# Interface changes in a minibinder against a CopG family protein

The target is a ribbon-helix-helix protein of the CopG family, from Alphaproteobacteria.

Target sequence: MARPFLNPDERRSEFLRVRFTAGEMDALREAAIAAGMTLTDYARAALLDKRPRAKPKPDRVTQQMVYELQSIAVNFRQLEAATGEAAYGQWAHYVGGELLDRLLDRPDLTGMMEAHVVPINEVGQAVNDAAHRANMEKYPDDAERDALFAAVKRVTEPLHKAVARKGSGKDHR

Starting binder sequence: MMSLEEYYEKFEEIAREYVKKYPQIKDLEYLFNQAFNEVMRSVPQEMKADLIELLDEAYEAFLEIRGQ

Computed backbone of the complex, before any changes:
């Protein structure tokens, strides 16, 4: 639809001056071209139609760690429901609630999380295998249960210690 | 070597099998997690994050497959 002329009360009489690097300007120009808009119209739309989020989306490493911890928690909740063993639920609450919530507030720990994603995925596969067998009413015995808890504790302990520390890259107030 | 789209399609196949095999499991988040974890076992480490970015879309597809 063609855009009507603005009346005097809707005239764009103010401007915002912002400096960008050459690379930032190139990225903005490419985005405007892809949208079929002038640079000015694209920039205005992006500034007015998108609100800064109160919390940015987690980076890819954090998203992967969130998935791995949530998967363990979901499987442990099912094992609690299937076996009646409260310890499964206690671990699910810790892994999927307490630890995960603290990691989401610590983007400075991304490198440490990246170093531990693979070991945690491997333990998560063992937890998932146990939950999968429970779908067929084949429940962990005490030895397997205790081994799962020990494995989860071992791979989460570095994360547990890290979230207890003050952020090293943060200006302190 | 499979593409991200082929892994996603594999997830949908596994999800249909799980819905059919486990109608007695009422915890949809758990059943979804089981199906998604099964495909994730075969995804190369460097591609896992890419598939995880589709997690919300995959859950919506799972709900459609469930027959709701």
């Amino acid at each position: 639809m063609a855009r009507p002329f603005l009346n005097p009360d809707e005239r764009r009489s103010e401007f915002l001056r912002v400096r960008f690097t050459a690379g930032e300007m190139d990225a903005l120009r490419e985005a405007a071209i892809a949208a079929g808009m002038t640079l000015t119209d694209y920039a205005r739309a992006a500034l007015l139609d998108k609100r800064p989020r109160a919390k940015p989306k987690p980076d890819r490493v954090t998203q992967q760690m969130v998935y791995e911890l949530q998967s363990i928690a979901v499987n442990f909740r099912q094992l609690e429901a299937a076996t009646g063993e409260a310890a499964y639920g206690q671990w699910a609450h810790y892994v999927g609630g307490e630890l995960l919530d603290r990691l989401l507030d610590r983007p400075d720990l991304t490198g440490m999380m990246e170093a531990h994603v693979v070991p945690i995925n491997e333990v998560g596969q063992a937890v998932n295998d146990a939950a999968h067998r429970a779908n067929m009413e084949k429940y962990p015995d005490d030895a397997e249960r205790d081994a799962l808890f020990a494995a989860v504790k071992r791979v989460t302990e570095p994360l547990h210690k890290a979230v207890a520390r003050k952020g090293s890259g943060k200006d302190h107030r | 070597m499979m593409s991200l789209e082929e892994y996603y399609e594999k997830f949908e196949e596994i999800a249909r099998e799980y819905v059919k095999k486990y109608p007695q499991i009422k915890d949809l988040e758990y059943l979804f997690n089981q199906a998604f974890n099964e495909v994730m076992r075969s995804v190369p480490q460097e591609m896992k994050a890419d598939l995880i970015e589709l997690l919300d879309e995959a859950y919506e597809a799972f709900l459609e497959i469930r027959g709701q």

All structures and outcomes here come from computational prediction, and none has been measured in a lab.

## Candidate 1: Ala49 to Leu

Ala49, in the binder's third helix, only grazes the target's Arg60 and Gln64. With Leu in its place, the candidate ranks lower than the starting sequence, which remains the working design.

Leu49 does rest against those target residues, and the binder's Tyr30 picks up contact with target Asn75. Meanwhile, binder Asn37 trades its hydrogen bond to target Ser71 for one to Asn128. The extra bulk may nudge the binder enough to disturb polar contacts on the neighboring helix.

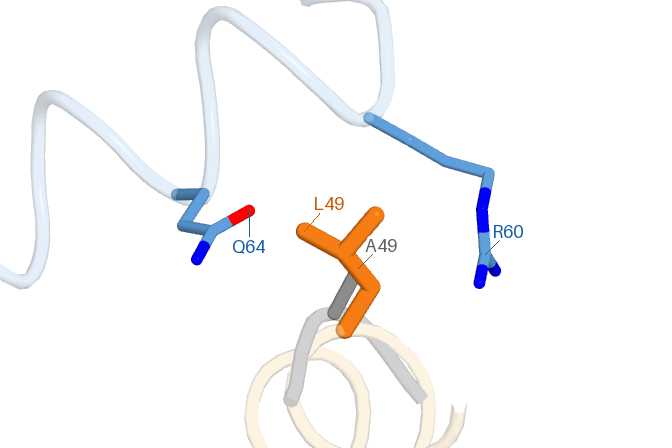
Ala49 to Leu, with the old side chain in gray, the new one in orange, and target residues Arg60 and Gln64 in blue. Throughout, dashed lines are the polar contacts of just the one model drawn; some don't hold up in repeat predictions, and the text doesn't count them.

## Candidate 2: Tyr30 to Phe, Phe36 to Lys, Lys48 to Ile

In the binder's second helix, Tyr30 lies against target Val74, Gln78, Ala131 and Asn135, hydrogen bonding to Asn135 and the Ala131 backbone. Binder Phe36 leans on target Tyr67, while Lys48, in the third helix, skims target Gln64 and Asn121. Changing them to Phe, Lys and Ile, respectively, leaves the candidate ranked far lower.

The binder can no longer be placed reliably on the target. Removing a bonding hydroxyl and swapping an aromatic ring for a charge could each hurt, but the changes cannot be judged separately.

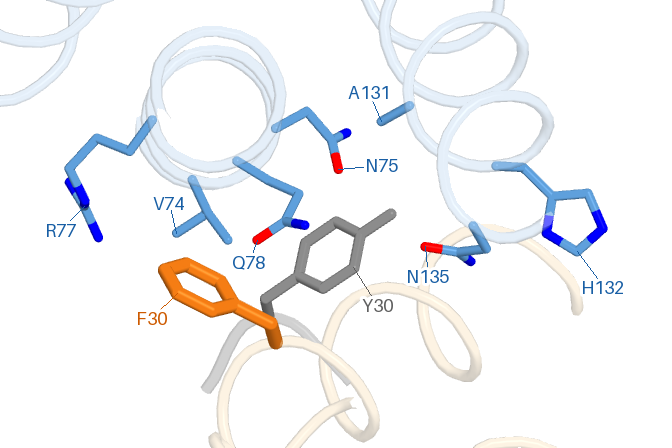
Tyr30 to Phe, overlaid on the working design's pose near target Val74, Gln78, Ala131 and Asn135.

## Candidate 3: Tyr18 to Met, Asn33 to Ser, Phe36 to Leu

Met replaces first-helix Tyr18, which touches the target's His132. In the second helix, Ser replaces Asn33, which hydrogen bonds to target Ser71 and Asn75 and contacts Val74, and Leu replaces Phe36 beside target Tyr67. This combination ranks well below the working design.

No trustworthy arrangement of the complex emerges. Ser may be too short to reach the partners of Asn, and the lost rings mean less flat packing surface, though the responsible change is unknown.

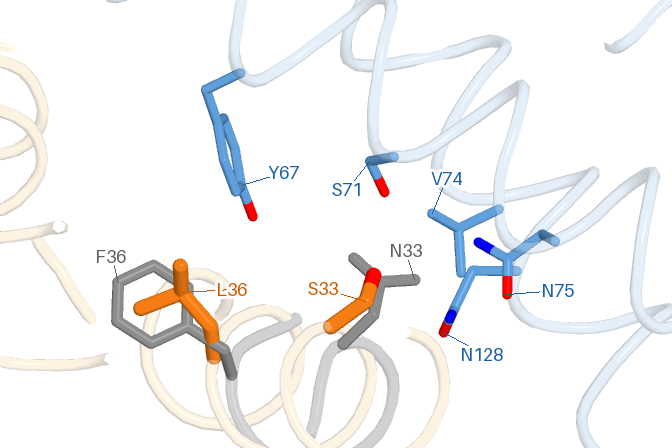
Asn33 to Ser and Phe36 to Leu, with target Tyr67, Ser71, Val74 and Asn75.

## Candidate 4: Asn37 to Tyr, Ala49 to Pro, Glu53 to Ala

Second-helix Asn37, which becomes Tyr, hydrogen bonds to target Tyr67 and Ser71 and touches Asn128. In the binder's third helix, the lightly engaged Ala49 becomes Pro, and Glu53, a salt bridge partner of target Arg60, becomes Ala. The result ranks much lower.

The predicted placement is too uncertain to read contacts from. Each change carries a plausible cost: Tyr could crowd a polar site, Pro could distort the helix, and Ala cannot pair with a positive charge.

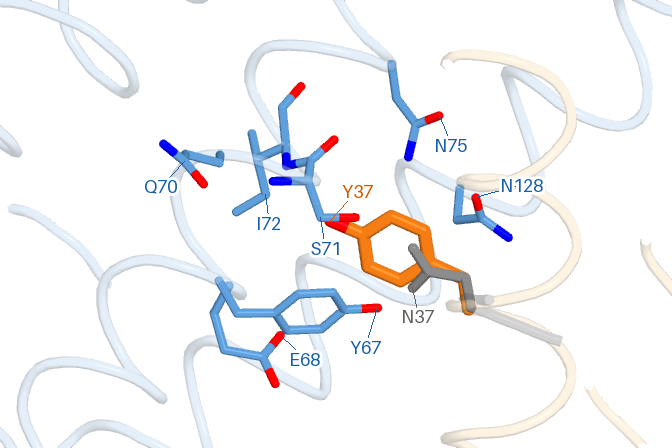
Asn37 to Tyr, laid onto the working design's pose among target Tyr67, Ser71, Asn75 and Asn128.

## Candidate 5: Asn33 to Lys, Phe36 to Gly, Arg41 to Lys

These changes all fall in the binder's second helix. Lys replaces Asn33 opposite target Ser71, Val74 and Asn75, and Gly replaces Phe36 at target Tyr67. Another Lys replaces Arg41, which contacts target Gln125 and forms a salt bridge with Asp129. The ranking drops steeply.

The prediction finds no convincing way to seat this binder. Gly removes packing and tends to loosen helices, while Lys reproduces neither the amide of Asn nor the broad bonding group of Arg. Any of these could contribute.

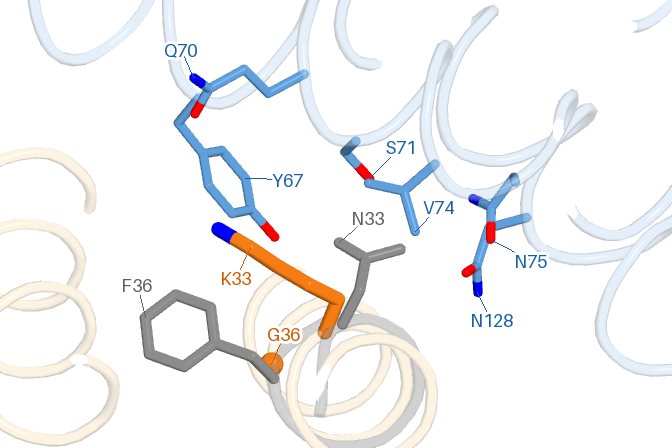
Asn33 to Lys and Phe36 to Gly, superimposed on the working design's pose by target Tyr67, Ser71, Val74 and Asn75.

## Candidate 6: Ile25 to Phe

Ile25 sits in the loop between the binder's first two helices, against the target's Asn135. Changed to Phe, it gives a candidate that ranks far lower.

Despite its size, Phe25 makes only glancing contact with target Gln78 and Asn135. Binder Gln34 also loses its hydrogen bonds to target Asn128 and His132, along with its packing against His132. The ring probably fits poorly where the branched Ile sat, and the disturbance seems to spread to the second helix.

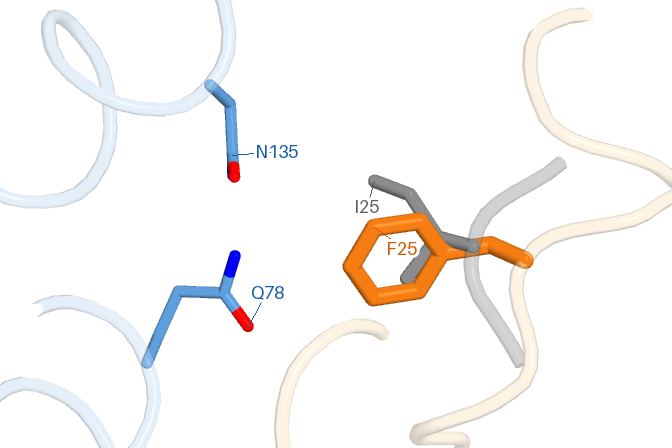
Ile25 to Phe near target Gln78 and Asn135, with the old binder laid onto the new pose.

## Candidate 7: Gln34 to Leu

Here Leu replaces second-helix Gln34, which hydrogen bonds to target Asn75, Asn128 and His132 and lies against His132. On its own, this change ranks the candidate much lower.

Leu34 keeps the packing against the histidine, but its side chain cannot hydrogen bond. A new bond from binder Tyr22 to target His132 evidently does not compensate. This polar patch appears to need the amide of Gln more than a side chain of roughly its size.

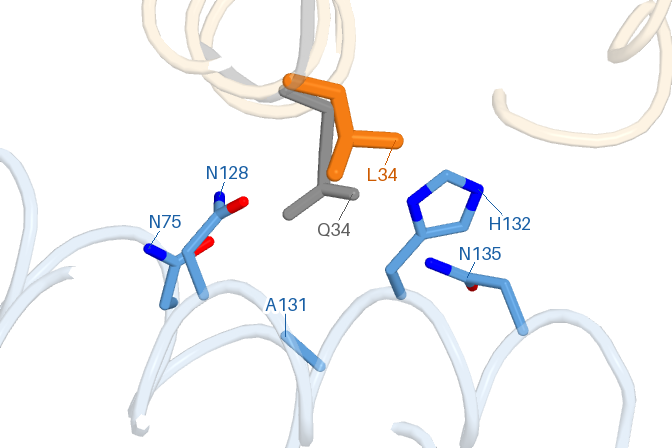
Gln34 to Leu, with target Asn75, Asn128 and His132.

## Candidate 8: Asn37 to Gln

Binder Asn37 hydrogen bonds to target Tyr67 and Ser71 and rests against Asn128. Gln offers the same amide on a side chain one carbon longer. The candidate ranks higher and becomes the working design.

Gln37 still touches target Asn128, but now hydrogen bonds to Asn75 in place of the earlier partners. The added reach likely lets the amide find a better-placed partner without straining the helix.

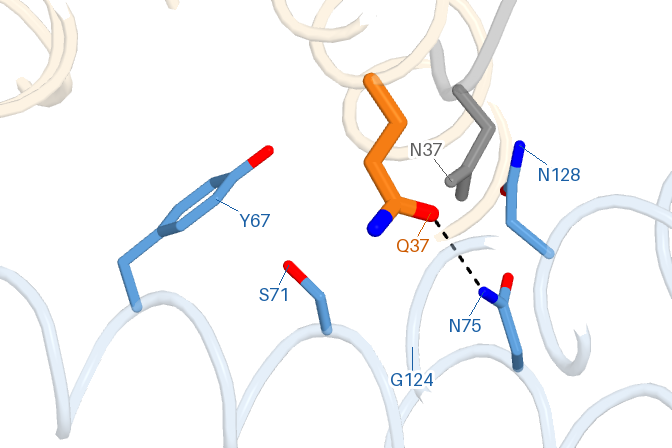
Asn37 to Gln among target Tyr67, Ser71, Asn75 and Asn128.

## Candidate 9: Tyr30 to Phe, Leu55 to Lys

In the working design, Tyr30 contacts target Val74, Asn75, Gln78, Ala131 and Asn135, still hydrogen bonding to Asn135 and the Ala131 backbone. It becomes Phe, while third-helix Leu55, which touches target Tyr67, becomes Lys. Together they rank far lower.

Phe30 sits against target Gln78, Ala131, His132 and Asn135 without hydrogen bonds, and binder Lys55 stays on target Tyr67. Binder Ala49 gains contact with target Arg60, but binder Tyr18 and Tyr22 come away from target His132 and Asn135, and binder Asn33 loses its bond to target Ser71. In this arrangement the hydroxyl may hold its surroundings in register, although its effect is not isolated.

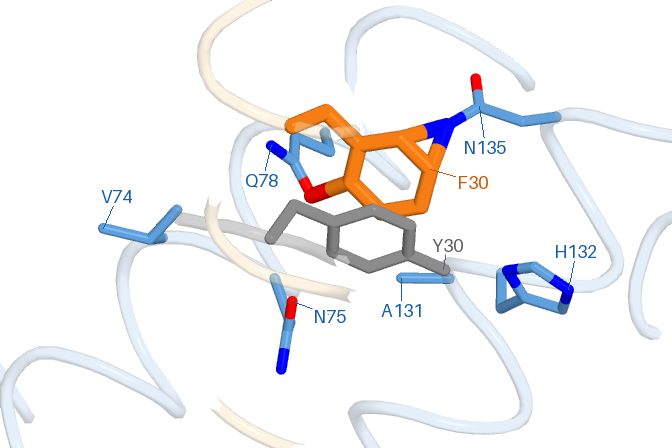
Tyr30 to Phe, with target Val74, Gln78, Ala131, His132 and Asn135.

## Candidate 10: Met2 to Leu, Tyr30 to Phe

The same change at Tyr30, with its bonds to target Ala131 and Asn135, now accompanies Leu in place of Met2, an N-terminal loop residue with no lasting target contact. This pair ranks far below the working design.

Leu2 also stays off the target, and Phe30 touches only target Gln78 and Asn135. Binder Arg41 gains a hydrogen bond to target Asn128, but the losses at binder Tyr18, Tyr22 and Asn33 recur. That repetition suggests the hydroxyl matters while it is bonded into this site.

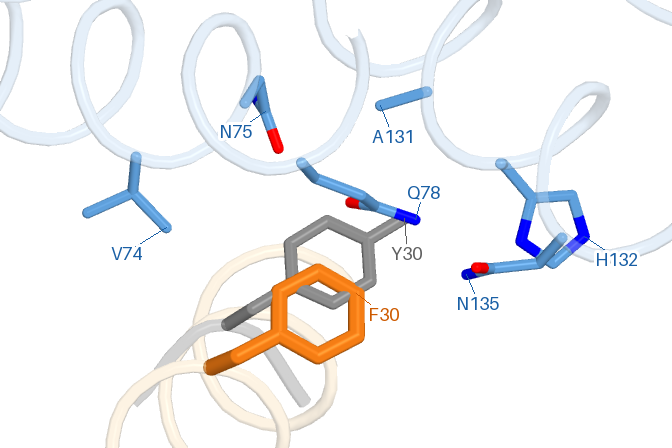
Tyr30 to Phe beside target Asn75, Gln78, Ala131 and Asn135.

## Candidate 11: Tyr22 to Thr, Ala49 to Trp

The binder's loop residue Tyr22, resting on target Asn135, becomes Thr. Binder Ala49, just within reach of target Arg60 and Gln64, becomes Trp. A much lower ranking follows.

Thr22 has no consistent target contact, while Trp49 spreads over target Arg60, Val61 and Gln64. Binder Arg41 and Gln45 gain hydrogen bonds to target Asn128 and Gln64, respectively. However, binder Tyr18 and Gln34 stop packing against target His132, as does binder Asn33 against target Ser71. Contact gained at one end seems not to repay contact lost elsewhere, whichever change is responsible.

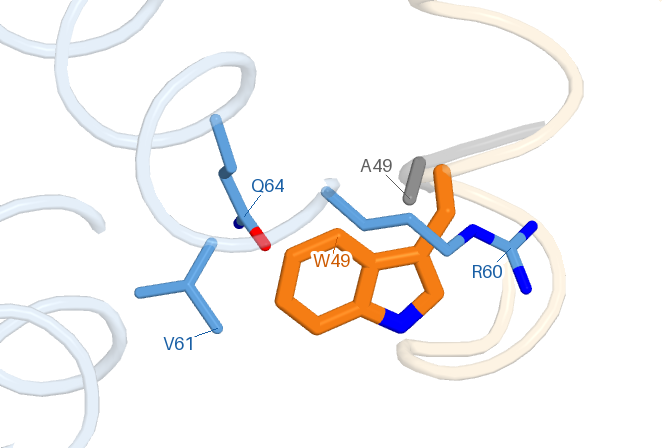
Ala49 to Trp by target Arg60, Val61 and Gln64, with the old binder overlaid on the new pose.

## Candidate 12: Phe36 to Leu, Arg41 to Lys, Asp50 to Asn

Leu replaces Phe36 against target Tyr67. Lys replaces Arg41, which pairs with target Asp129, touches Gln125 and hydrogen bonds to its backbone. Asn replaces third-helix Asp50, a salt bridge partner of target Arg60. The candidate falls a long way in rank.

There is no dependable model of the complex to inspect. Each change looks conservative, but together they remove a ring, a guanidinium group and a negative charge, which may weaken several anchors at once.

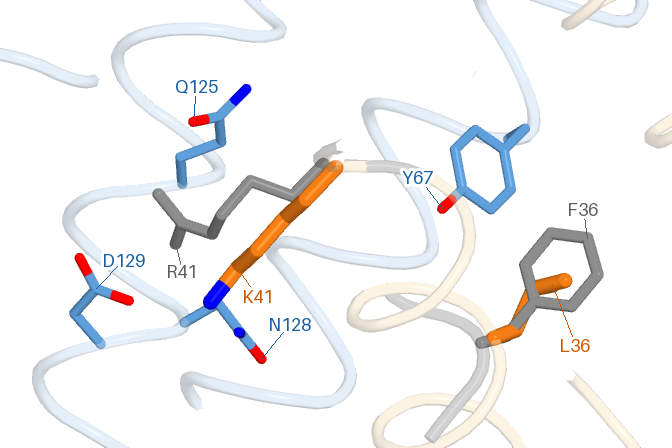
Arg41 to Lys and Phe36 to Leu, with target Tyr67, Gln125, Asn128 and Asp129.

## Candidate 13: Leu28 to Pro, Phe36 to His, Leu55 to Lys

Leu28, near the start of the binder's second helix, has no regular target contact and becomes Pro. Binder Phe36 and Leu55, both against target Tyr67, become His and Lys. This candidate ranks higher, and all three changes enter the working design.

His36 keeps a ring against target Tyr67 and adds a hydrogen bond to it, while binder Lys55 only brushes it and Pro28 stays off the target. Binder Tyr22 gains a hydrogen bond to target His132 and contact with Met136, and binder Gln24 bonds to the target's Asn135 backbone. In exchange, binder Glu29 and Tyr30 leave target Val74, and Tyr30 loses its bond to the target's Ala131 backbone.

His may suit a partner that is both aromatic and polar, and Pro may reshape the preceding loop. No single change can be given the credit.

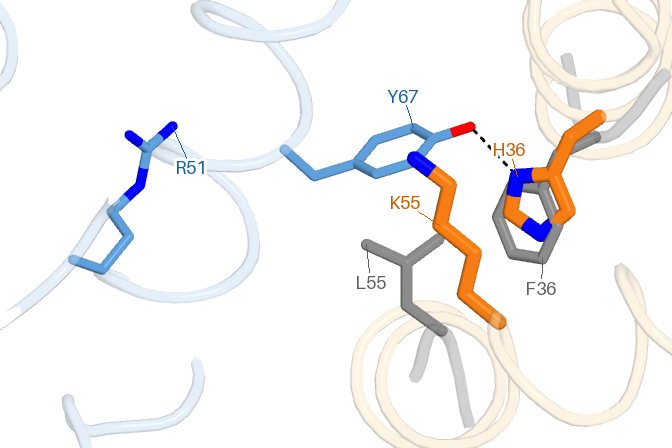
Phe36 to His and Leu55 to Lys, with target Arg51 and Tyr67.

## Candidate 14: Glu12 to Leu, Tyr30 to Phe

First-helix Glu12, which has no stable target contact, becomes Leu. Tyr30, which now just lies against target Gln78 and bonds to it through its own backbone, becomes Phe. The pair ranks higher, and both changes are carried forward.

Leu12 remains off the interface, and Phe30 packs against target Arg77 and Gln78. Binder Glu29 regains target Val74 and a salt bridge with Arg77, and binder Asn33 bonds to the target's Ser71 backbone. Binder Tyr18 loses a hydrogen bond to target His132, and binder Gln34 loses packing with target Gln78 and a backbone bond to Asn128.

Why does Phe30 fare differently here? The hydroxyl no longer has a target partner, so removing it probably costs little. Leu12 could also contribute through the binder's own fold.

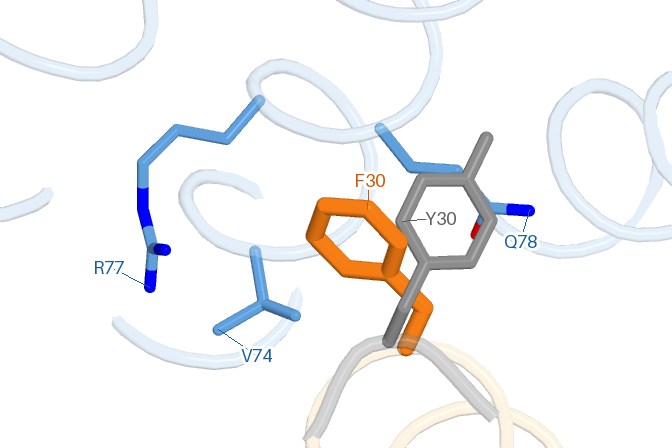
Tyr30 to Phe near target Val74, Arg77 and Gln78, with the old binder superimposed on the new pose.

## Candidate 15: Gln34 to Tyr

Binder Gln34 now hydrogen bonds to target Gln78, Asn135 and the Ala131 backbone, and touches His132. With Tyr there, the candidate ranks far lower, so Gln stays.

Tyr34 merely rests on target Gln78. Binder Glu29 comes off target Val74, and binder Asn33 loses its hydrogen bonding to target Ser71. As with Leu, the likely problem is the missing amide, here perhaps compounded by a bulky ring.

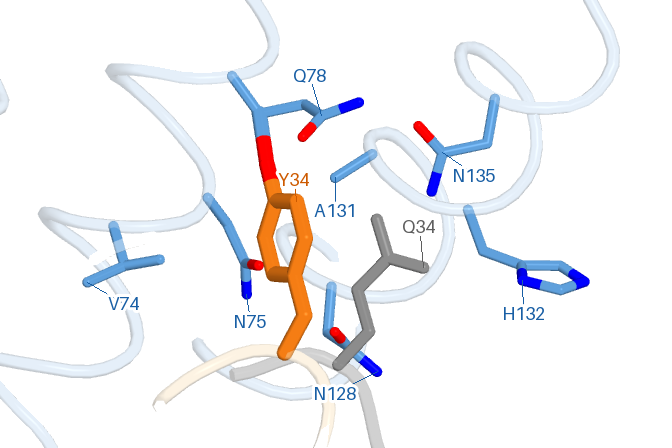
Gln34 to Tyr among target Gln78, Ala131, His132 and Asn135.

## The final design and what this target wants

The best design overall is candidate 14, which ranks far higher than the start and has a confidently predicted interface. It carries Glu12 to Leu, Leu28 to Pro, Tyr30 to Phe, Phe36 to His, Asn37 to Gln and Leu55 to Lys.

Final binder sequence: MMSLEEYYEKFLEIAREYVKKYPQIKDPEFLFNQAHQEVMRSVPQEMKADLIELKDEAYEAFLEIRGQ

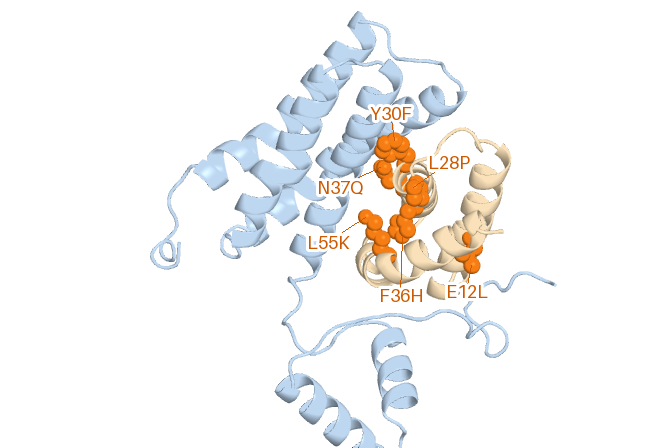
The whole final complex, with the target in pale blue, the binder in pale orange, and side chains that differ from the start as orange spheres.

The predictions favor a polar center on the binder's second helix. Single changes support Gln34, facing target Gln78, Ala131 and Asn135, and Gln37, reaching target Asn75 and Asn128. Binder Asn33 adds another amide at target Ser71, though it is only ever changed in combination.

Combined changes also point to rings on either side: His36 against target Tyr67, and an aromatic at binder position 30 against target Gln78. Tyr seems preferred there while its hydroxyl is bonded, and Phe is acceptable once it is not.

Around the edge, the favored design keeps complementary charges, with binder Glu29 at target Arg77, binder Arg41 at target Asp129, and binder Asp50 and Glu53 at target Arg60. The binder's Tyr18, Tyr22 and Ile25 cover the target's His132 and Asn135 patch.

The predictions argue against Leu or Tyr at binder position 34, Phe at 25 and added bulk at 49, and more tentatively against losing the ring at 36. Extra packing is not expected to help binding when it disturbs the polar contacts at the center.